# Shaping an antibody against a CbiX/SirB domain

The starting design is an antibody Fv that sits across a helix of its target, a CbiX/SirB N-terminal domain-containing protein from a Leptospiraceae bacterium. Every structure and binding outcome here is predicted from modelled complexes, not measured.

Target: MRSNRGFILLDHGSRRAEANAVVEAVAGEIQNRRPDLSVAWAHLEICPPDLRSVVANMAEDGKREIIVHPFMLAPGKHAARDIPGLVATLESEYPQISFRVTAPIGAHPDLATIVLDRAKV

Starting design: VH: EVQLLESGGGLEQPGGSLRLSCVVSGFTGSFDQMNWVRQAPGKGLEWVAIILRIGGATYHADSVKGRFTISRDDSKNTLFLQMNNLRAEDTAVYYCTTLYWDDDDEMSVFWGQGTLVTVSS VL: DIVMTQSPLSLPVSPGEPASISCRSTQSLLTDGYDLLDWYLQKPGQSPQLLIYLADNRASGVPDRFSGSGSGTYFTLKISRVEAEDFGVYYCVQSLKYPITFGQGTKLEIK

This is the structural model for those sequences.
């Protein structure tokens, strides 16, 4: 009937604009492929937009479900604690929204295809 | 060396207020999490409140929500707990505790010595 | 709320003997390959001190006789050879969901 699902790519954030543009470009590609989702990106720290601000915008748009994807190859121990902690505070602030944190990109099998394509071998 | 020193505990009547402080010394970085944890006499540990470095988000246990407020002053490296509308069941030793991730993705946790809060008629 | 249940609640042991303490959660604590479960020791008259974080990582300065294991909903802290300074109350704590919740504690005491 109507899209009530937000989808957020979440990276660490960087002082380098080129690094931040990667997650933005991927979010745009996902949005093009899935017009039924509301796709955005956010940074844990360093630069806007942060996760809280993106969630606030989605809440104003009436989203009832938000999926958070850690856009990271190998998140470390502190990201494993930080992301659930941050989401838990948002769950408390927005009890009307269901949050789900997915697995990160990690060593997904399709990455080998991407690497070989970039290497033109 | 990192040291945490709580103050502001004491004897108070039900319905009264106290403000706890936790001054941090020997640390120049930013803690990832700062908490208040309490322990009633002869009982176990109970988490009270948390403030996160990322986003400055806070969360309070249901037993204190609306009565207690965690906050911090980064310029003075101090954590606070404002305690209003005190009840007998708030009687406990209150610990401040902080969590830090170093550059090697190792977690350190620091605890103060605690400050006793007694609420009785 | 995630309920943390420790067993046993009291564990008498002689110095030099091994000790094992278990902790169960009502929900899996596993997220992204890490279990958000920590172990603390509170010695008599002292503040708690971190022993193990993320189920099996020994905190800095903690002797290697302490080890953590387990995943999901069941976790174990082991002391290979109890020393005099190891007596006190041991707590597990989860930080996956708020409120953060502690187990009820296990008192390790001289047999």
């Amino acid at each position: 009937m109507r899209s009530n699902r937000g989808f957020i790519l979440l990276d660490h954030g960087s002082r380098r604009a080129e690094a931040n543009a990667v997650v933005e470009a991927v979010a745009g590609e996902i949005q093009n492929r899935r017009p039924d989702l509301s796709v955005a990106w956010a940074h844990l720290e360093i630069c806007p937009p942060d996760l809280r601000s993106v969630v606030a915008n989605m809440a104003e748009d009436g989203k009832r479900e938000i999926i958070v994807h850690p856009f990271m190859l190998a998140p470390g121990k502190h990201a494993a604690r930080d992301i659930p902690g941050l989401v838990a505070t948002l769950e408390s602030e927005y009890p009307q929204i269901s949050f789900r944190v997915t697995a990160p990109i990690g060593a997904h099998p399709d990455l080998a295809t991407i690497v070989l394509d970039r290497a033109k071998v | 060396e990192v040291q945490l020193l709580e103050s502001g505990g004491g004897l108070e009547q039900p319905g009264g207020s106290l403000r706890l402080s936790c001054v941090v010394s020997g640390f120049t970085g930013s803690f990832d999490q700062m908490n208040w944890v309490r322990q009633a006499p002869g009982k176990g540990l109970e988490w009270v409140a948390i403030i996160l470095r990322i986003g400055g988000a806070t969360y309070h246990a249901d037993s204190v929500k609306g009565r207690f407020t965690i906050s911090r002053d980064d310029s003075k490296n101090t954590l606070f707990l404002q305690m209003n509308n005190l009840r007998a069941e708030d009687t406990a030793v209150y610990y401040c505790t902080t969590l830090y991730w170093d550059d090697d993705d190792e977690m350190s946790v620091f605890w103060g010595q605690g400050t006793l809060v007694t609420v009785s008629s | 709320d995630i309920v943390m249940t420790q067993s046993p609640l009291s564990l008498p042991v002689s110095p030099g003997e091994p000790a094992s303490i278990s902790c169960r959660s009502t929900q899996s604590l596993l997220t992204d390959g890490y279990d958000l479960l920590d172990w603390y020791l509170q010695k008599p008259g002292q503040s708690p001190q971190l022993l193990i974080y993320l189920a099996d990582n020994r905190a800095s300065g903690v002797p290697d006789r302490f080890s953590g294991s387990g995943s999901g909903t069941y976790f174990t802290l082991k002391i290979s050879r109890v020393e005099a300074e190891d007596f006190g109350v041991y707590y597990c704590v989860q930080s996956l969901k708020y409120p953060i919740t502690f187990g009820q504690g296990t008192k390790l005491e001289i047999k």

Binder residues carry H: (heavy) or L: (light), and target residues have no prefix. Numbering is sequential along each chain.

Both chains converge on R81: H:L99, H:W101 and H:M107 lie against it, L:D38 forms a salt bridge and L:S95 a hydrogen bond. H:D105 hydrogen-bonds to the backbone of K77 and H78. At the edges, H:R53 pairs with E45 and L:K97 with E91. This design is the current lead at the outset.

## Along the helix

Problem: How does the mutant H:T58I/L:Y34H/L:Y53N/L:L54K fare?

Solution: It ranks far worse and is dropped. In the current lead, L:Y34 covers G76, K77 and A80, L:L54 touches K77, and the other two positions only graze the target. A lysine beside K77 may be repelled, but the mutant has no reliable pose to confirm this.

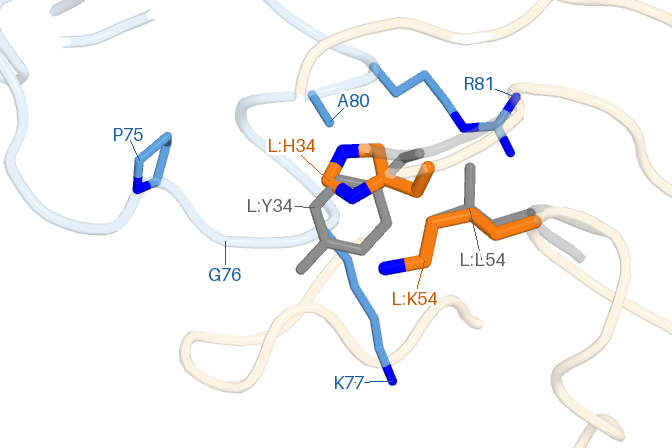
L:Y34H and L:L54K are overlaid on the earlier pose near G76, K77 and A80, with old side chains gray, new ones orange and target residues blue. Each close-up shows one of several predicted models, with close polar atoms joined by dashes; only those that persist from model to model count as bonds in the text.

Problem: What follows from H:M107E/L:Y98S?

Solution: The mutant underperforms in silico and cannot be placed with confidence. Serine is too small to replace the ring of L:Y98 over G85, A88 and T89. Glutamate could pair with R81, but gives up the nonpolar contact of H:M107. Either loss might matter.

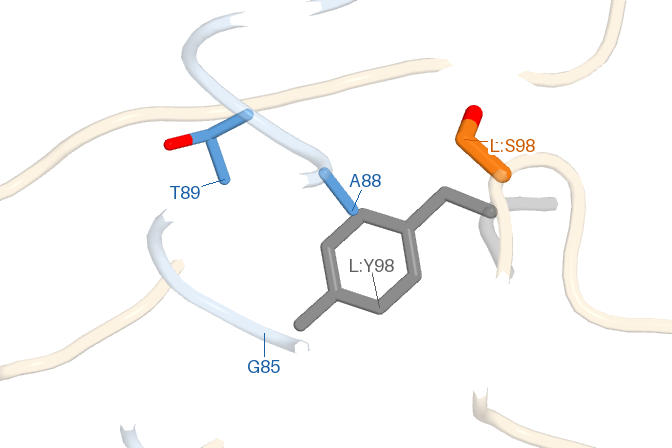
L:Y98S is shown with G85, A88 and T89.

Problem: What about H:I54V/H:D105I/L:S95Q/L:Y98F?

Solution: Binding is predicted to diminish sharply, and no dependable pose emerges. Isoleucine cannot accept the backbone hydrogen bonds of H:D105, making it a plausible cause. However, the mutations also alter H:I54 against L44 and D82, L:S95 at R81, and L:Y98 on the helix.

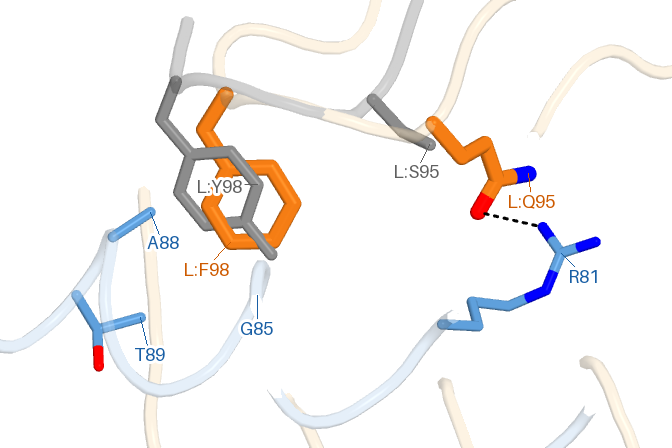
L:Y98F and L:S95Q appear beside R81, G85, A88 and T89.

## The first two heavy-chain loops

Problem: How does H:G55Q/L:L54M compare?

Solution: The modelled interface improves, and this mutant becomes the current lead. H:G55 only brushed the target's R52, whereas glutamine reaches D50 and L86. H:K65 also gains a hydrogen bond to S92. L:M54 touches K77 as leucine did, so glutamine is the likelier contributor, though it is not tested alone.

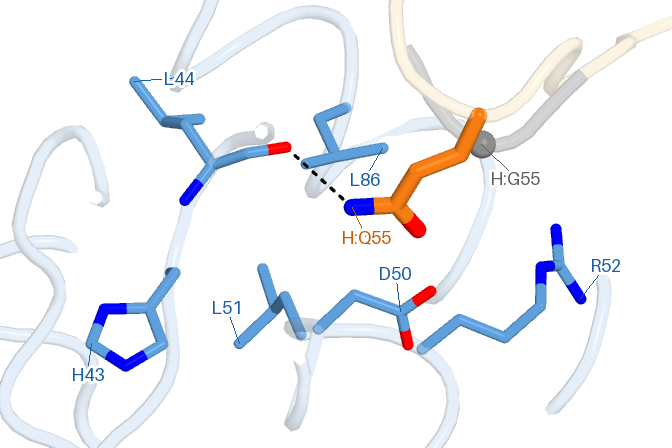
H:G55Q is shown among L44, D50, R52 and L86.

Problem: What does H:Q33E do?

Solution: It is predicted to boost binding and is carried forward. Glutamine scarcely met R81, while the similarly sized glutamate rests against it and forms a salt bridge. That attraction apparently outweighs the like charge of nearby D82 and the lost contact between L:L36 and P84.

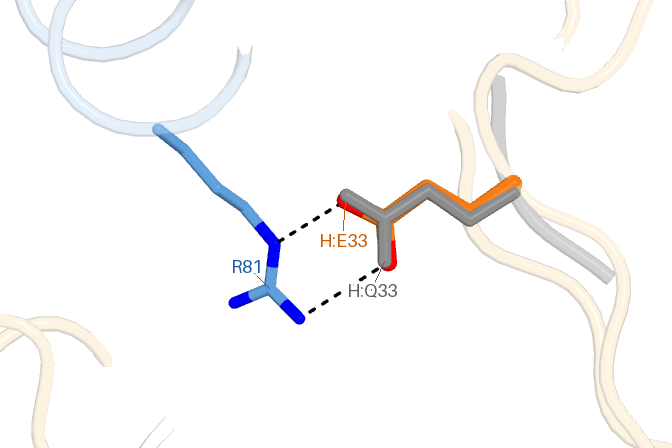
H:Q33E is drawn beside R81.

## CDR-L1 and the helix flanks

Problem: Where does H:L52R/H:W101F/L:D32L/L:M54L rank?

Solution: It ranks better and takes over as the current lead. L:D32 touched only P104, but leucine settles against P70, A80 and I83, a nonpolar patch that should suit it better than a charge. H:R52 turns a marginal position into a salt bridge with D82 and a contact with G85. H:F101 keeps tryptophan's contacts with K77, H78 and R81, and the restored L:L54 still meets K77. The credit cannot be divided among them.

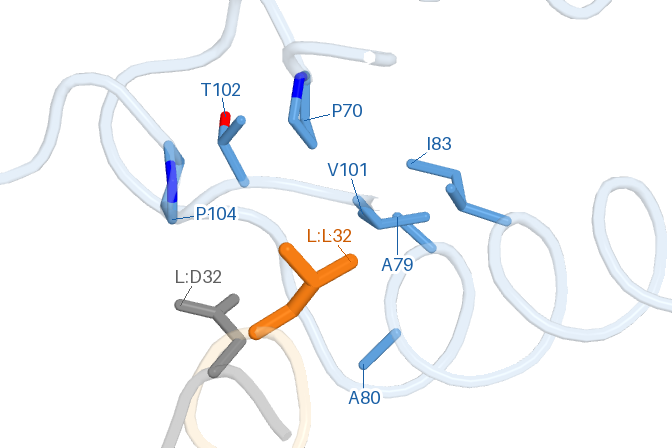
L:D32L is shown with P70, A80, I83 and P104.

Problem: What happens with H:D105Y/L:D38L/L:S95T/L:K97R?

Solution: By the model, this mutant is far less likely to bind, and its pose is uncertain. It removes the carboxylates of H:D105, which holds the backbone of K77 and H78, and L:D38, which pairs with R81. These losses look more serious than the conservative changes facing R81 and E91.

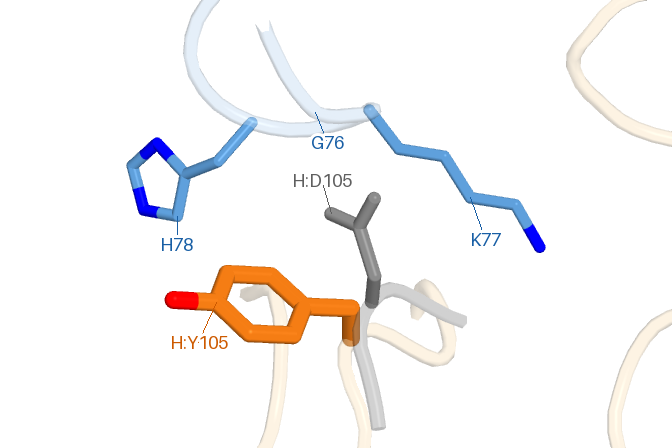
H:D105Y appears next to G76, K77 and H78.

Problem: And H:A57G/L:L32I?

Solution: This mutant outperforms the current lead in silico and replaces it. L:I32 keeps leucine's contacts and adds P75, P84, V101 and P104, suggesting that its shape fits the patch better. H:G57 largely gives up the contact with T89, but may let its loop adjust: H:Q55 trades a hydrogen bond to D50 for bonds to the backbone of the target's L44 and R52, and H:R53 gains a salt bridge with D82. L:S95 loses its bond to R81.

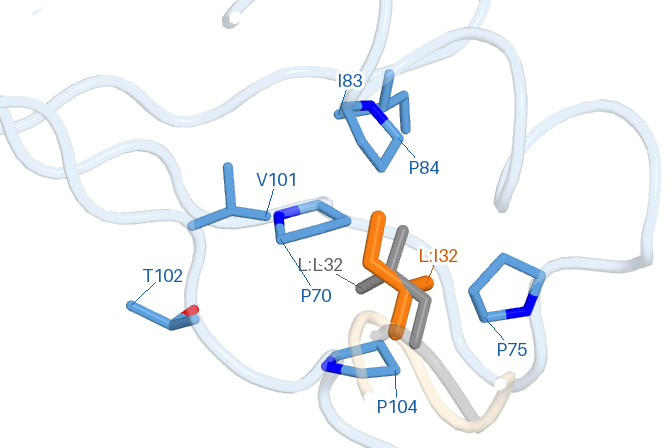
L:L32I is shown among P70, P75, I83, P84, V101 and P104.

## Around R81 and D82

Problem: How does the model judge H:E33R/L:L36Q?

Solution: The modelled interface deteriorates. H:R33 pairs with D82 in place of R81, while L:Q36 exchanges nonpolar contact with P84 for hydrogen bonds to R81 and the A80 backbone. H:D32 also loses its hold on H78. The new polar contacts evidently fail to repay these losses.

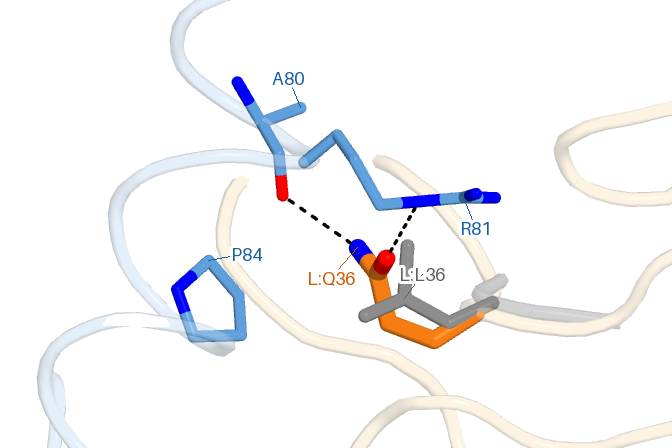
L:L36Q is drawn with A80, R81 and P84.

Problem: What comes of H:R52Y/H:Y59S/L:S95Y/L:K97I?

Solution: It ranks far worse. H:Y52 adds contact with T89, L:Y95 leans on R81, and H:S59 hydrogen-bonds to S92 where a ring once lay. However, L:I97 loses the E91 salt bridge and finds no stable partner. The H:R53 bridge to D82 and the L:Y98 hydrogen bond to T89 also disappear.

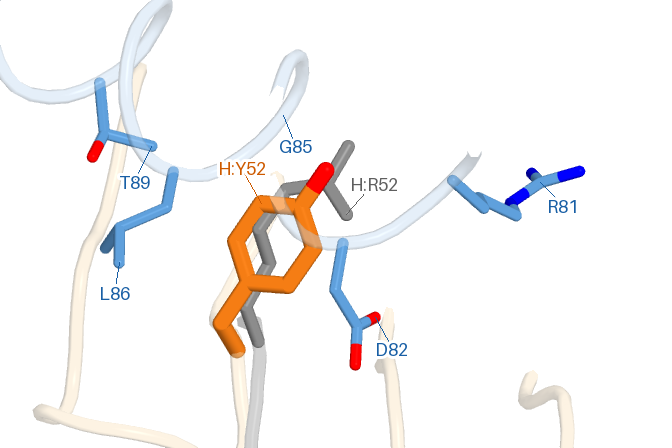
H:R52Y is shown near R81, D82, G85 and T89.

Problem: What does H:R52Y do alone?

Solution: It underperforms in silico, though less severely, so the other mutations together probably deepened the previous drop. Tyrosine again covers G85 and T89, and the same bonds from H:R53 and L:Y98 vanish. H:E33 now sits near the like-charged D82. Arginine may help balance these acids, even without a salt bridge of its own in the current lead.

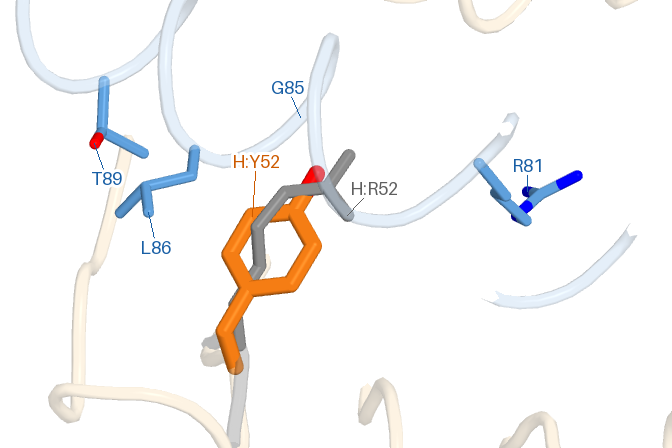
H:R52Y appears with R81, G85, L86 and T89.

Problem: How does H:F101Y/H:D105E perform?

Solution: It is predicted to diminish binding. Both residues keep their predecessors' contacts, and H:Y101 adds a hydrogen bond to R81. Yet the salt bridges from H:E33 to R81 and H:R53 to D82 are lost, suggesting that small additions can unsettle this crowded site.

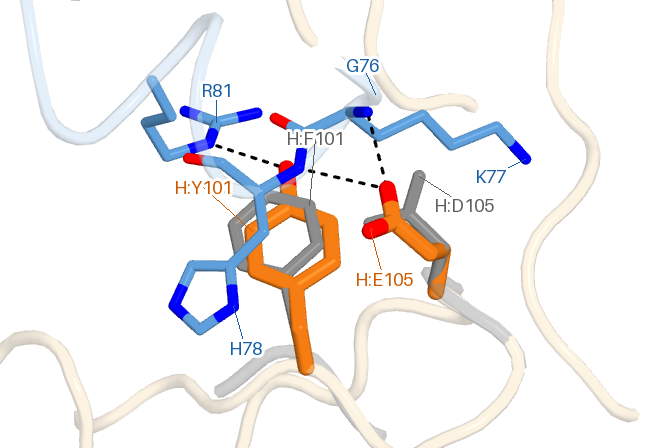
H:D105E and H:F101Y are shown with G76, K77, H78 and R81.

Problem: What is the effect of H:E33D/H:I54T/H:L99F/L:L96F?

Solution: The modelled interface deteriorates greatly. H:D33 keeps its charge but seems too short to reach R81, and H:T54 loses isoleucine's contact with L44 and E45. The phenylalanines find no new partners: H:F99 still meets R81, and L:F96 only skims P84 and A88.

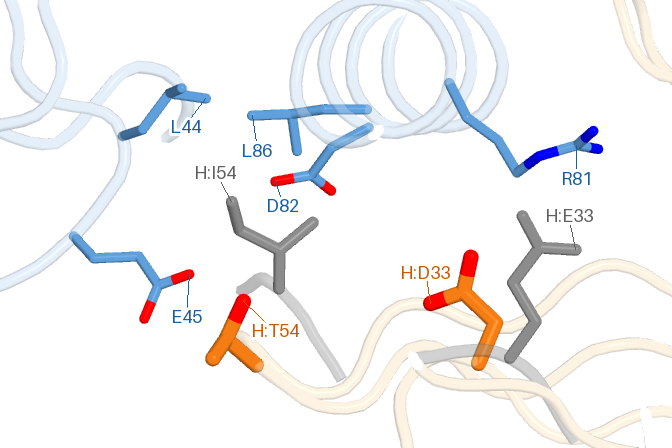
H:I54T and H:E33D are drawn near L44, E45, R81 and D82.

Problem: Where does L:S95E/L:Y98W stand?

Solution: This mutant is less likely to bind, by the model. L:E95 turns a faint contact into a salt bridge with R81, but H:E33 loses its own, as though the acids compete. L:W98 shifts its packing from T89 toward G85 while keeping the T89 hydrogen bond. The H:R53 bridge to D82 also goes.

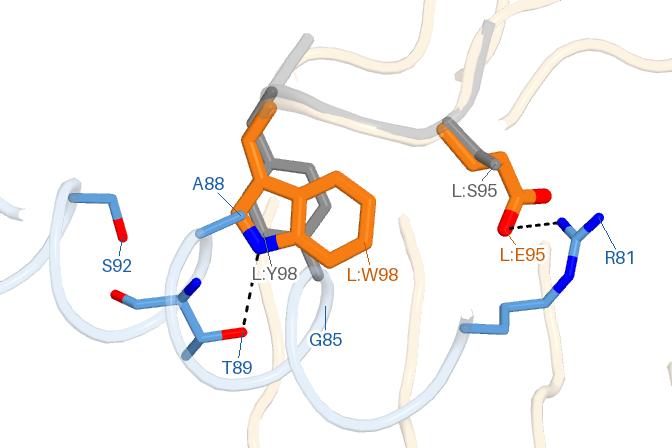
L:Y98W and L:S95E appear beside R81, G85, A88 and T89.

## K77 and the surrounding loops

Problem: How does H:I54V/L:Y34H/L:N57L/L:L96F turn out?

Solution: It ranks far worse. H:V54 still touches L44 and E45, and L:F96 remains peripheral. The clearer changes surround K77: L:H34 keeps A80 but loses G76 and K77, L:L57 replaces a hydrogen bond with packing, and L:Y53 loses its bond too. This looser grip may explain the drop, along with the broken bridge from H:R53 to D82.

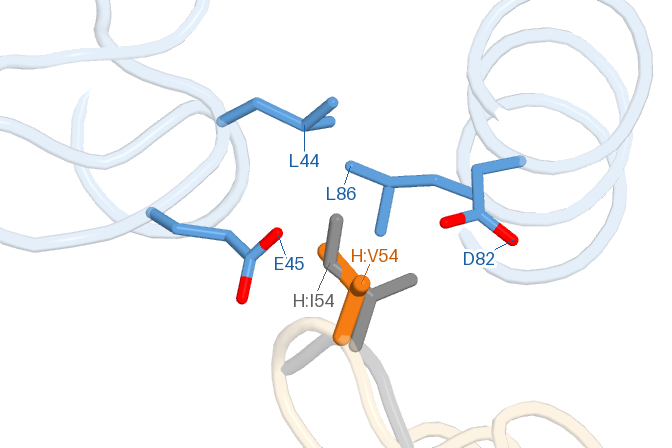
H:I54V is shown with L44, E45, D82 and L86.

Problem: What does H:F101P change?

Solution: Predicted binding falls steeply, and the model finds no convincing pose. Proline cannot span K77, H78 and R81 as the aromatic ring does, and its rigid backbone may distort CDR-H3.

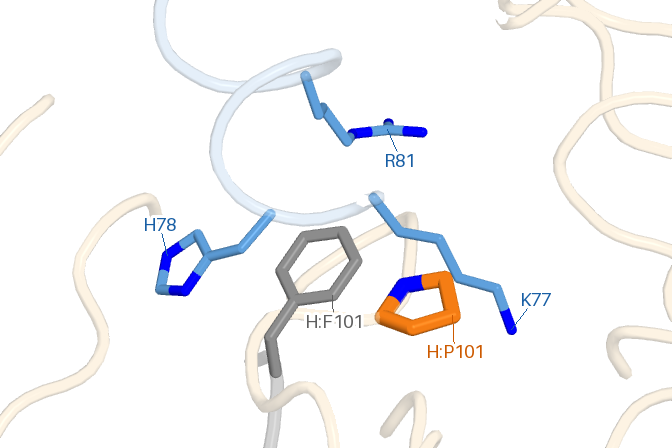
H:F101P is overlaid on the earlier pose beside K77, H78 and R81.

## What the target wants

The best design carries H:Q33E/H:L52R/H:G55Q/H:A57G/H:W101F/L:D32I. It ranks far better than the start, with a confidently modelled interface.

Final design: VH: EVQLLESGGGLEQPGGSLRLSCVVSGFTGSFDEMNWVRQAPGKGLEWVAIIRRIQGGTYHADSVKGRFTISRDDSKNTLFLQMNNLRAEDTAVYYCTTLYFDDDDEMSVFWGQGTLVTVSS VL: DIVMTQSPLSLPVSPGEPASISCRSTQSLLTIGYDLLDWYLQKPGQSPQLLIYLADNRASGVPDRFSGSGSGTYFTLKISRVEAEDFGVYYCVQSLKYPITFGQGTKLEIK

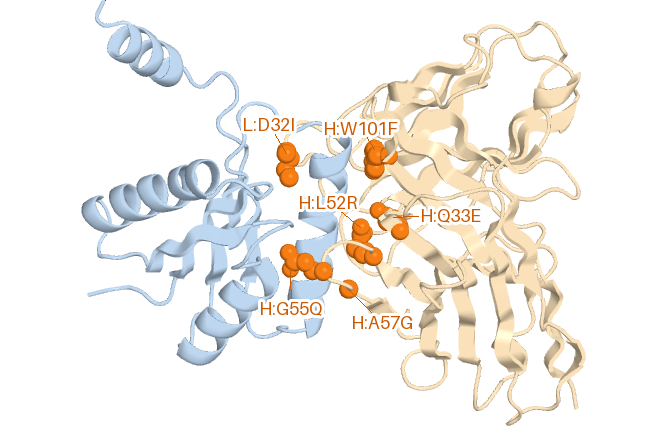
The final complex shows the target in pale blue, the binder in pale orange and side chains that differ from the start as orange spheres.

At R81, the predictions favor the acids H:E33 and L:D38, supported by the nonpolar H:L99, H:F101 and H:M107. Around K77, they favor H:D105 on the backbone, the ring of L:Y34 and hydrogen bonds from L:Y53 and L:N57. The patch around P70 and I83 suits a branched hydrophobe, L:I32.

Toward E45 and D82, they favor the positive H:R52 and H:R53, with H:I54 for packing and H:Q55 for backbone hydrogen bonds. L:Y98 covers A88 and T89, and L:K97 pairs with E91.

The predictions argue against proline at H:101 and tyrosine at H:52. With less certainty, since these mutations came in groups, they discourage shortening or reversing the acid at H:33, putting nonpolar residues in place of H:D105 or L:D38, and crowding R81 with new partners that displace existing ones.